Scientist: A lysine sits amid the strands of this site, with hydrophobic side chains nearby. The target is a bacterial DUF3862 domain-containing protein: MANSIKALSLAAVTSLLLTGCNKVTQENFEKIEVAMAYSDVTTIIGEPDNCESLSLFKNCFWGDNKKQISIKFVDDKVTLKTSKGLTP

The starting binder is an antibody Fv: VH: QVQLVQSGAEVKKPGASVKLSCKASGYKEDLSYMHWVRQAPGQSLEWLGWIFEGYDVKQYSQKFQDRVTITRDTSARTSYMELSSLRSGDTAVYFCARDGFDSTPGNFQYWGKGTLVTVSS VL: DIQMTQSPDSLAVSLGERATINCKSSQSRPKRRLLNIELAWYQQKPGQPPKVLIYWEDKRASGVPDRFSASGSGTDFTLTISSLQAADVAVYYCHQEYLITTTFGQGTKVEIK

This is the structural model for those sequences.
């Protein structure tokens, strides 16, 4: 009877792993600033769902058709942010 | 409100250069793209390039890259566009246009009134 | 580069009637699920700079009357003026931005019949 505590721990861990997708929010969008590095953006809103790049320029997208954040980067730094469907 | 004030009309001969200015006011910081767009009489809008005013990073249209230079004077909050080796086909109204940082979806929200450049012999 | 082709080049419409302008993008590269947040429509009246009407494909800019609407997906986009007024006589441009490329359509002149 090793491990009813282990079973509870696994369920808790599983629940925590499922929460990462809620970072596309107005609150987090407002934390993003000009010149912020890409890695700092991903700390706030997680990994992007899609990015496209050409030379120094990168456009990245988070979210879906209803709620989304789009960010332009030049030389790994934020230059423009936009959002759709976010509510305060 | 953001306002873009452009320099006055210019008359040039073929082969010369022209340097136009666009002074911005009504925003807190240099946190946006400044675009230059021209329109020949009776013709479509034609994008020349942009500068990101915060970092002196710029991109030019392939058609114009050999003749256009976009610069900025940060203390004057003024962008400049210089077009060299002018020809009669460069006769146009030249606009500056700016998009915002956190509420603009990558569109040209603010436009100057334009500067007419006439290239004639 | 992206090419934006508008149709028609000019359009004459009676007051109070519907005007429809089409715009087609030559975009062939894969991109994020066609959210079209980089597409806009501009109005330009004689002697004036362009003014944004619609951004983000279908969002009206502040102060734009609700008779202006836009739709589309993929490569095909439409601007509609549901009931043309005299103040709507202008040239209309579609515009798309993708990475470092920005492109205007050739314009559609709208007149009163």
């Amino acid at each position: 009877m090793a491990n009813s505590i282990k079973a509870l721990s696994l369920a808790a861990v599983t629940s925590l792993l499922l929460t990462g997708c809620n970072k596309v929010t107005q609150e987090n969008f407002e934390k993003i600033e000009v010149a912020m590095a890409y890695s700092d953006v991903t700390t706030i809103i997680g990994e992007p769902d899609n990015c496209e790049s050409l030379s120094l320029f990168k456009n990245c997208f988070w979210g879906d058709n209803k709620k989304q954040i789009s960010i332009k980067f030049v030389d790994d730094k934020v230059t423009l942010k936009t959002s759709k469907g976010l509510t305060p | 409100q953001v306002q873009l004030v452009q320099s006055g009309a210019e008359v040039k001969k073929p082969g010369a250069s022209v340097k136009l200015s666009c002074k911005a006011s009504g925003y807190k910081e240099d946190l946006s793209y400044m675009h230059w767009v021209r329109q020949a009489p009776g013709q479509s809008l034609e994008w020349l390039g942009w500068i990101f005013e915060g970092y002196d990073v710029k991109q030019y249209s392939q058609k114009f890259q050999d003749r256009v230079t976009i610069t900025r004077d940060t203390s004057a909050r003024t962008s400049y566009m210089e077009l060299s080796s002018l020809r009669s086909g460069d006769t146009a109204v030249y606009f500056c246009a700016r998009d915002g940082f956190d509420s603009t979806p990558g569109n040209f929200q603010y436009w100057g009134k334009g500067t007419l450049v006439t290239v004639s012999s | 580069d992206i090419q934006m082709t508008q149709s028609p080049d000019s359009l004459a419409v009676s007051l109070g009637e519907r005007a429809t302008i089409n715009c087609k993008s030559s975009q062939s590269r894969p991109k994020r699920r066609l959210l079209n947040i980089e597409l806009a429509w501009y109005q330009q009246k004689p002697g004036q700079p362009p003014k944004v009407l619609i951004y983000w494909e279908d969002k009206r800019a502040s102060g734009v009357p609700d008779r202006f609407s836009a739709s589309g997906s993929g490569t095909d986009f439409t601007l509609t003026i549901s009931s043309l007024q005299a103040a709507d006589v202008a040239v209309y441009y579609c515009h798309q931005e993708y990475l470092i490329t920005t492109t205007f359509g050739q314009g559609t002149k709208v007149e009163i019949k």

Colleague: That is Lys72, which forms a salt bridge with L:Glu97. H: and L: mark the binder's heavy and light chains, target residues have no prefix, and numbering is sequential along each chain. All structures and binding effects here are computed, not measured.

Scientist: Is the H:p.Ser103Glu variant worse at binding than the starting design?

Colleague: No, it is predicted to be about equivalent. Neither side chain at this CDR-H3 position keeps in touch with the target. H:Phe101 loses its packing on Glu33, Val34 and Val78 at no evident cost. The start remains the running best.

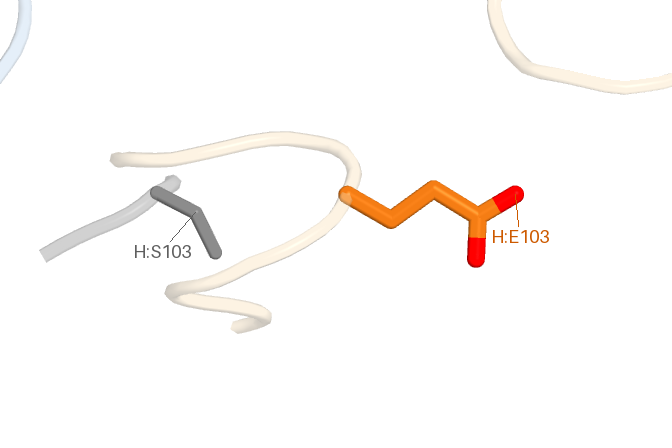
H:p.Ser103Glu, old side chain gray and new orange, with no target residue (blue in other close-ups) near enough to draw. Each close-up shows one of several predicted models, with close polar atoms joined by dashes; some don't hold up in repeat predictions, and the text doesn't count them.

Scientist: Any binding benefit from H:p.Tyr55Phe + H:p.Phe101Ser + L:p.Arg32Asn + L:p.Leu35Gly?

Colleague: None. The set is a predicted liability and yields no reliable pose. H:Phe101 had lain against Glu33, Val34 and the strand from Val78 to Lys81. Serine probably cannot cover that surface, though the other substitutions may contribute.

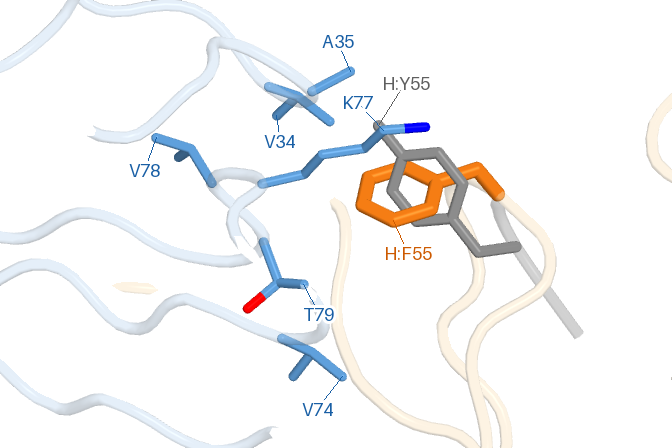
H:p.Tyr55Phe, with target Ala35, Val74, Lys77 and Thr79.

Scientist: With H:p.Gly106Ile + L:p.Ile37Phe, would the binder hold on more firmly?

Colleague: No, about as firmly in the prediction, so neither is kept. H:Ile106 loses glycine's faint contact with Leu80, and L:Phe37 only grazes Ser70. The pose shifts: H:Tyr55 gains hydrogen bonds to the Val74 and Lys77 backbone while H:Phe101 sheds some packing, perhaps an even trade.

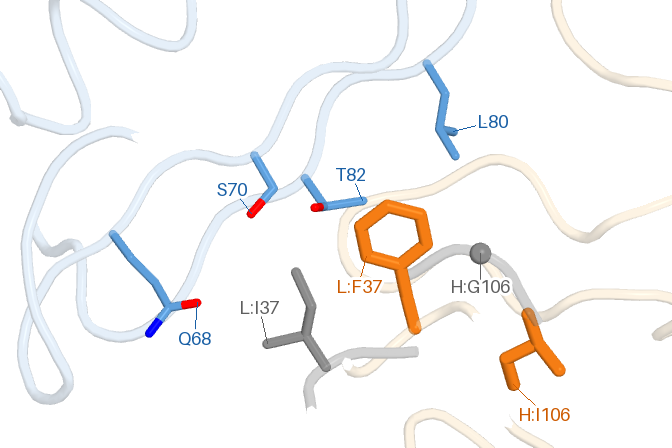
L:p.Ile37Phe + H:p.Gly106Ile, with target Gln68, Ser70, Leu80 and Thr82.

Scientist: Does H:p.Tyr55Phe alone weaken or strengthen the grip?

Colleague: It strengthens the predicted grip and becomes the running best. In CDR-H2, tyrosine merely brushed Lys77, whereas phenylalanine nestles against Ala35, Val74, Lys77 and Thr79. Removing the hydroxyl probably lets the ring settle on their nonpolar parts. Elsewhere, L:Arg29 gains a salt bridge to Glu52 and L:Leu34 meets Phe61, although CDR-H3 loses a backbone hydrogen bond and some packing at Lys81.

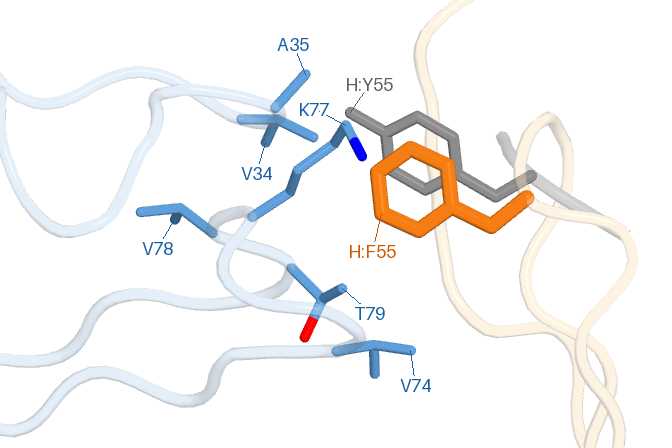
H:p.Tyr55Phe, with target Val34, Ala35, Val74, Lys77 and Thr79.

Scientist: Is H:p.Phe52Ile + H:p.Asp99Tyr worse than this running best?

Colleague: No, it is modelled as roughly equivalent and is not carried forward. H:Ile52 rests on Thr79 as phenylalanine did, and H:Tyr99 covers Leu80, which aspartate hardly reached. In the shifted pose, the L:Leu99 backbone hydrogen-bonds to Lys72, but the Glu52 salt bridge disappears. Gains and losses may cancel.

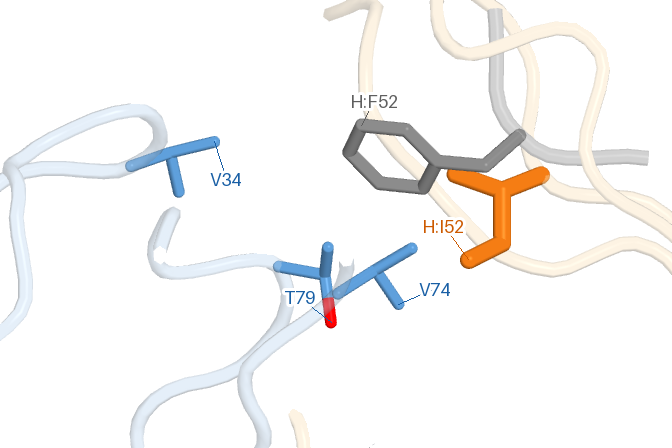
H:p.Phe52Ile, with target Val34, Val74 and Thr79.

Scientist: Any benefit from H:p.Tyr33Trp + L:p.Leu34Pro + L:p.Leu35Val + L:p.Glu97Tyr?

Colleague: None. It is a large predicted liability, with no trustworthy pose. H:Tyr33 had hydrogen-bonded to Thr79, both leucines had leaned on Phe61, and L:Glu97 had paired with Lys72. Tryptophan lacks the hydroxyl and tyrosine lacks the charge, so several anchors may fail together.

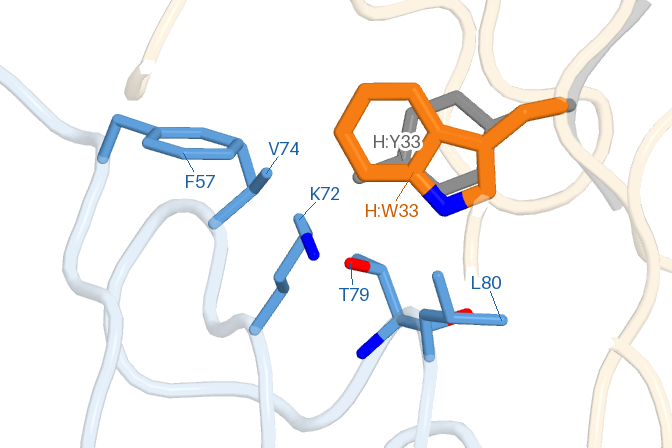
H:p.Tyr33Trp, with target Phe57, Lys72, Thr79 and Leu80.

Scientist: Would H:p.Pro105Phe make the binder hold more firmly?

Colleague: No, less firmly, by the prediction. This CDR-H3 proline had no lasting contact, and phenylalanine only skims Lys72 and Leu80. H:Thr104 reaches Thr82, while L:Arg29 loses Glu52. Proline's rigidity may shape the loop in a way that a larger ring cannot replace.

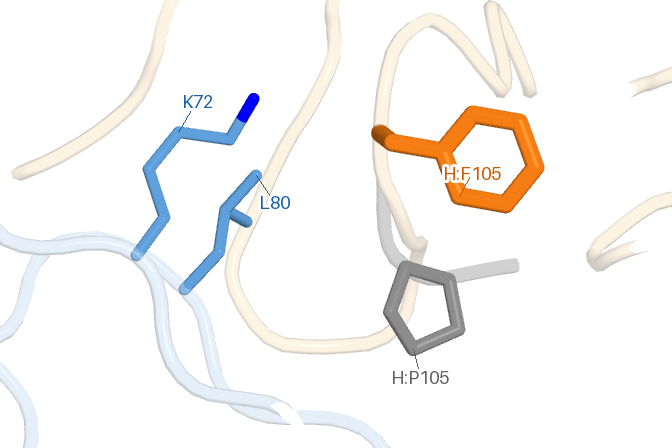
H:p.Pro105Phe, with target Lys72 and Leu80.

Scientist: Does H:p.Val57Ile weaken or strengthen the grip?

Colleague: It weakens the computed grip. Both side chains sit against Phe57 and Val74, so the extra methyl group finds no new partner. The Glu52 salt bridge goes, but it also went in an earlier neutral step, so the contacts do not fully explain this.

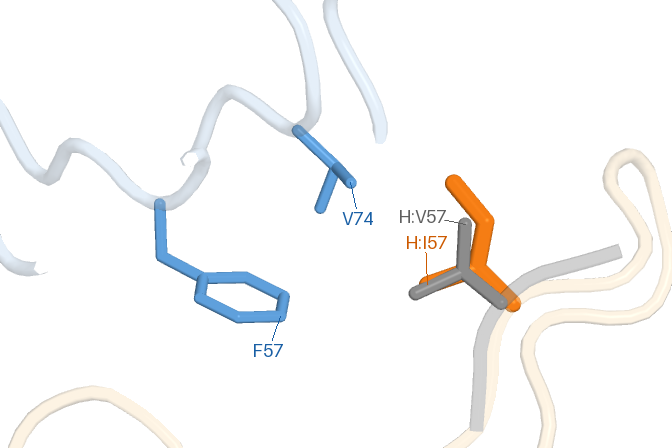
H:p.Val57Ile, with target Phe57 and Val74.

Scientist: Is H:p.Asp102Gly + H:p.Ser103Glu + L:p.Leu35Gly + L:p.Glu38Phe worse than the running best?

Colleague: No, it is predicted to be better, and all four carry forward. In CDR-L1, L:Glu38 scarcely reached Asn59, whereas L:Phe38 lies across Ser70, Lys72 and Thr82. L:Gly35 gives up most of leucine's contact with Phe61, neither new heavy-chain residue engages steadily, and L:Leu99 adds Ser53 and Lys58. A ring covering the carbon portions of polar side chains is a plausible source of the gain, but this step does not isolate it.

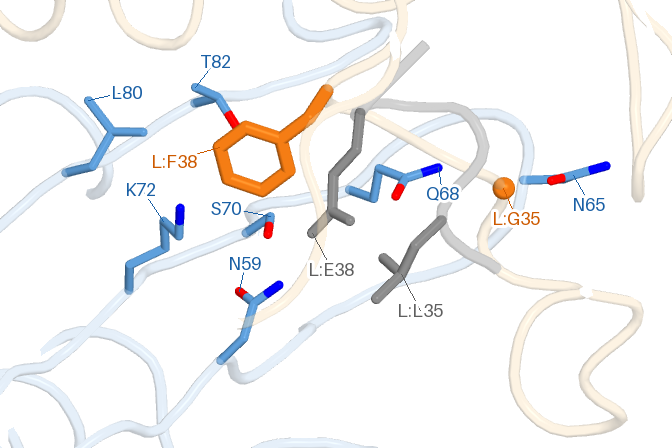
L:p.Glu38Phe + L:p.Leu35Gly, with target Asn59, Gln68, Ser70, Lys72 and Thr82.

Scientist: Any binding benefit from H:p.Gly54Lys?

Colleague: No predicted benefit and no harm, so glycine stays. Lysine reaches from CDR-H2 to Val34 and Ala35, where glycine had no stable contact, and H:Tyr33 and H:Phe101 add packing too. The cost of ordering a long, flexible side chain may offset those gains.

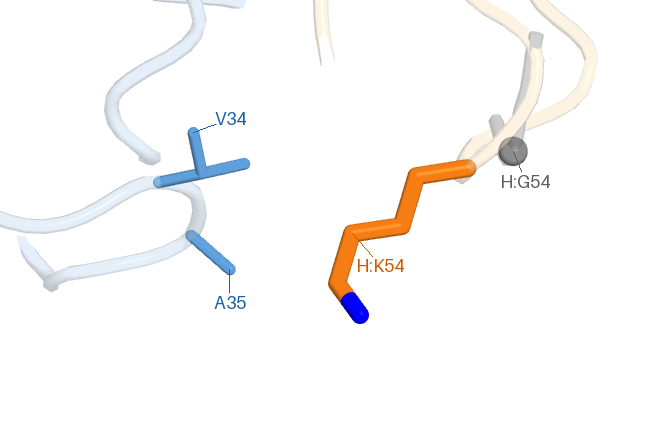
H:p.Gly54Lys, with target Val34 and Ala35.

Scientist: With H:p.Gly100Leu + L:p.Phe38Leu, would it hold more firmly?

Colleague: No, far less firmly in the prediction, and no dependable pose emerges. H:Gly100 sat just within reach of Leu80, so leucine might crowd that spot or distort CDR-H3. Losing the ring over Ser70, Lys72 and Thr82 could equally be responsible.

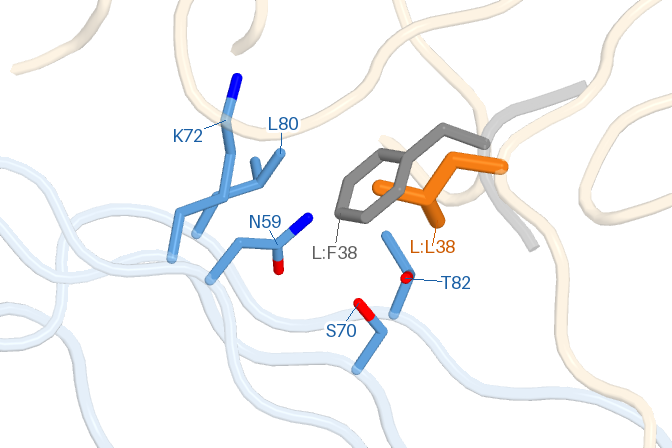
L:p.Phe38Leu laid onto the earlier pose, with target Ser70, Lys72 and Thr82.

Scientist: Does L:p.Gly35Arg + L:p.Ile37Asn + L:p.Phe38Gln + L:p.Ile100Val weaken or strengthen the grip?

Colleague: It weakens the modelled grip. L:Arg35 gains packing on Phe61, but L:Asn37 loses isoleucine's light contacts, L:Gln38 only brushes Thr82, and the shorter L:Val100 keeps Phe57 without Leu54. Less hydrophobic coverage of the strands is the likely cost.

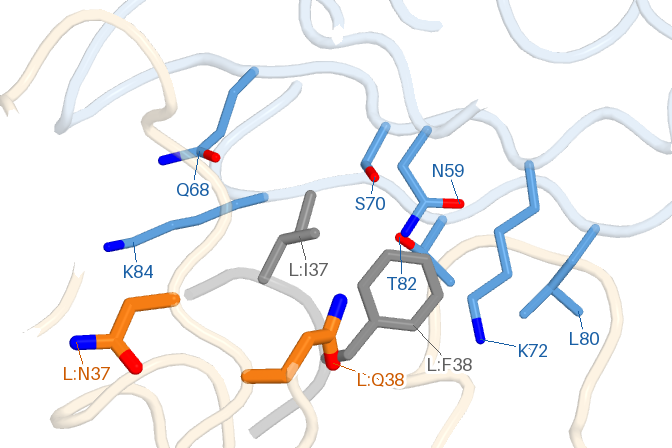
L:p.Phe38Gln + L:p.Ile37Asn, with target Gln68, Ser70, Lys72 and Thr82.

Scientist: Is the L:p.Asn36Pro variant worse at binding?

Colleague: No, it is computed to be about equivalent and is set aside. Proline meets Phe61 and Ser70, where asparagine had no steady partner. H:Phe52 gains Val34 and L:Leu99 loses Lys58. The contacts do not show why the added packing brings no advantage.

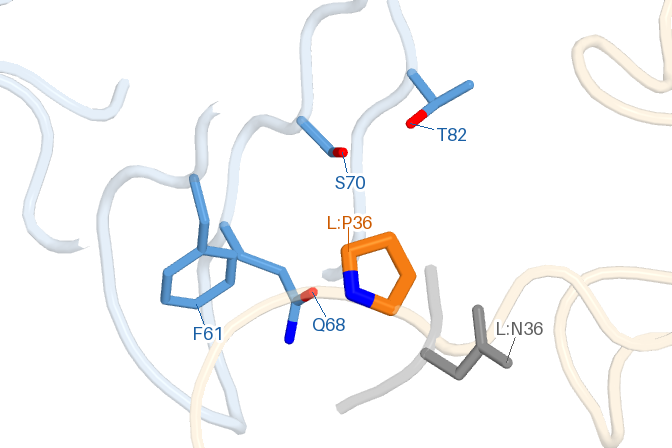
L:p.Asn36Pro, with target Phe61, Gln68, Ser70 and Thr82.

Scientist: Any benefit from L:p.Lys59Thr + L:p.Glu97Asp?

Colleague: Yes, a predicted benefit, and both join the running best. In CDR-L3, L:Asp97 keeps the Lys72 salt bridge with a shorter side chain. In CDR-L2, L:Thr59 grazes Lys84, which lysine did not steadily touch. H:Tyr33 gains Leu80, L:Arg33 gains Asn65, and the H:Pro105 backbone hydrogen-bonds to Thr82, though L:Ile100 leaves Leu54. The shorter acid may allow a closer fit, or removing a positive charge may ease repulsion from this lysine-rich face.

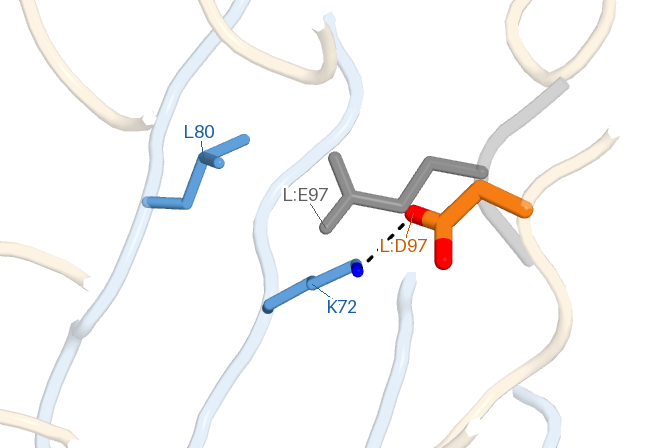
L:p.Glu97Asp, with target Lys72 and Leu80.

Scientist: Would H:p.Phe52Ser + L:p.Arg32Tyr give a firmer hold?

Colleague: No, a far looser one is predicted, with no credible pose. H:Phe52 had rested on Thr79 and L:Arg32 on Phe61. Isoleucine was tolerated at H:52 in an earlier pair, so serine may be too small or polar, but the loss of arginine could matter too.

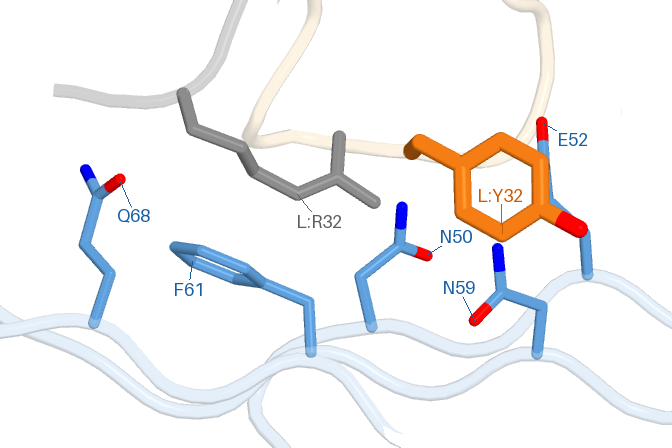
L:p.Arg32Tyr laid onto the earlier pose, with target Asn50, Glu52, Asn59 and Phe61.

Scientist: Does H:p.Phe52Leu + H:p.Asp99Tyr + H:p.Gly106Ser + L:p.Arg29Gln weaken or strengthen the grip?

Colleague: It weakens the expected grip. H:Leu52 keeps Thr79 and adds Val74, H:Tyr99 covers Leu80, and H:Ser106 skims Thr82. However, neutral L:Gln29 loses the Glu52 salt bridge, H:Phe55 comes off Ala35 and Thr79, and H:Tyr33 leaves Leu80. The new contacts seem to be worth less than the lost ones.

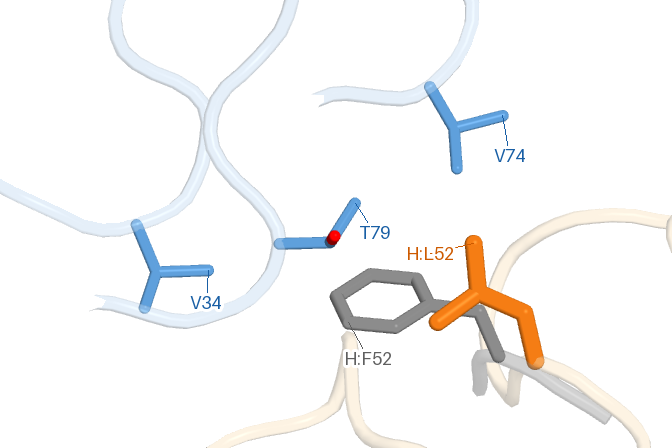
H:p.Phe52Leu, with target Val34, Val74 and Thr79.

Scientist: Is H:p.Phe55Met + L:p.Leu34Tyr + L:p.Trp56Tyr + L:p.Asp97Tyr worse than the running best?

Colleague: Yes, it is predicted to be far worse. H:Met55 makes only glancing contacts where the ring had packed. L:Tyr34 leaves Asn65 through Gln68 and Lys84 for Asp49, Gly63 and Asp64. L:Tyr56 retains Ser83 and Lys84 but lacks tryptophan's hydrogen bonds and wider coverage, and L:Tyr97 offers Lys72 a hydrogen bond and packing in place of a salt bridge. Any of these could contribute.

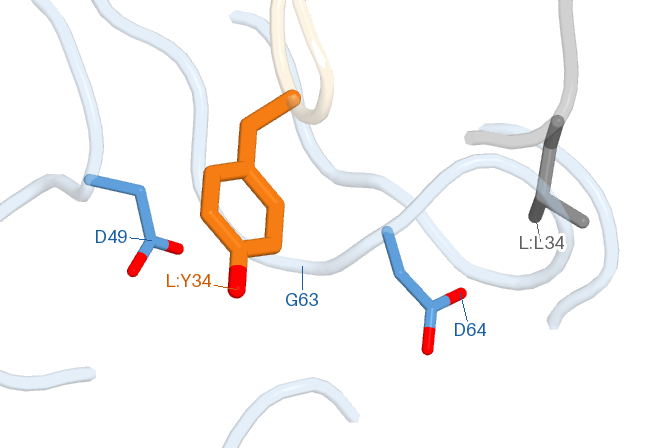
L:p.Leu34Tyr, with target Asp49, Gly63 and Asp64.

Scientist: Which design is best overall?

Colleague: The one carrying H:p.Tyr55Phe + H:p.Asp102Gly + H:p.Ser103Glu + L:p.Leu35Gly + L:p.Glu38Phe + L:p.Lys59Thr + L:p.Glu97Asp. It is predicted to bind far better than the start, with a confidently modelled interface. Its sequence is: VH: QVQLVQSGAEVKKPGASVKLSCKASGYKEDLSYMHWVRQAPGQSLEWLGWIFEGFDVKQYSQKFQDRVTITRDTSARTSYMELSSLRSGDTAVYFCARDGFGETPGNFQYWGKGTLVTVSS VL: DIQMTQSPDSLAVSLGERATINCKSSQSRPKRRLGNIFLAWYQQKPGQPPKVLIYWEDTRASGVPDRFSASGSGTDFTLTISSLQAADVAVYYCHQDYLITTTFGQGTKVEIK

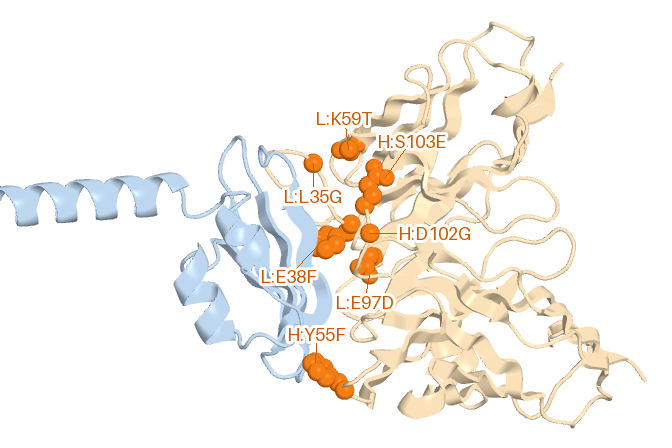
The final complex, target pale blue and binder pale orange, with side chains that differ from the start as orange spheres.

Scientist: What does this target want from a binder?

Colleague: The predictions favor hydrophobic coverage of its strands, supported by matched charges. The clearest case is phenylalanine at H:55, against Ala35, Lys77 and Thr79, the only gain traced to a single substitution. Nearby, they favor tyrosine at H:33 and a sizeable hydrophobe at H:52 on Thr79, with H:Trp50, H:Val57, L:Leu99 and L:Ile100 around Phe57.

In the light chain, the evidence comes mostly from combined substitutions. It favors an acid at L:97 for Lys72, leucine at L:34 along the Asn65 loop, tryptophan at L:56 over Thr82 to Lys84, and phenylalanine at L:38, which ends up against Asn59. L:Arg29 pairs with Glu52, and L:Asp58 with Lys84.

The predictions disfavor isoleucine at H:57, phenylalanine at H:105, and combinations that put tyrosine at L:97 or replace contacting aromatic rings with smaller or polar side chains. They give little reward for extra contacts alone, especially when established ones are displaced.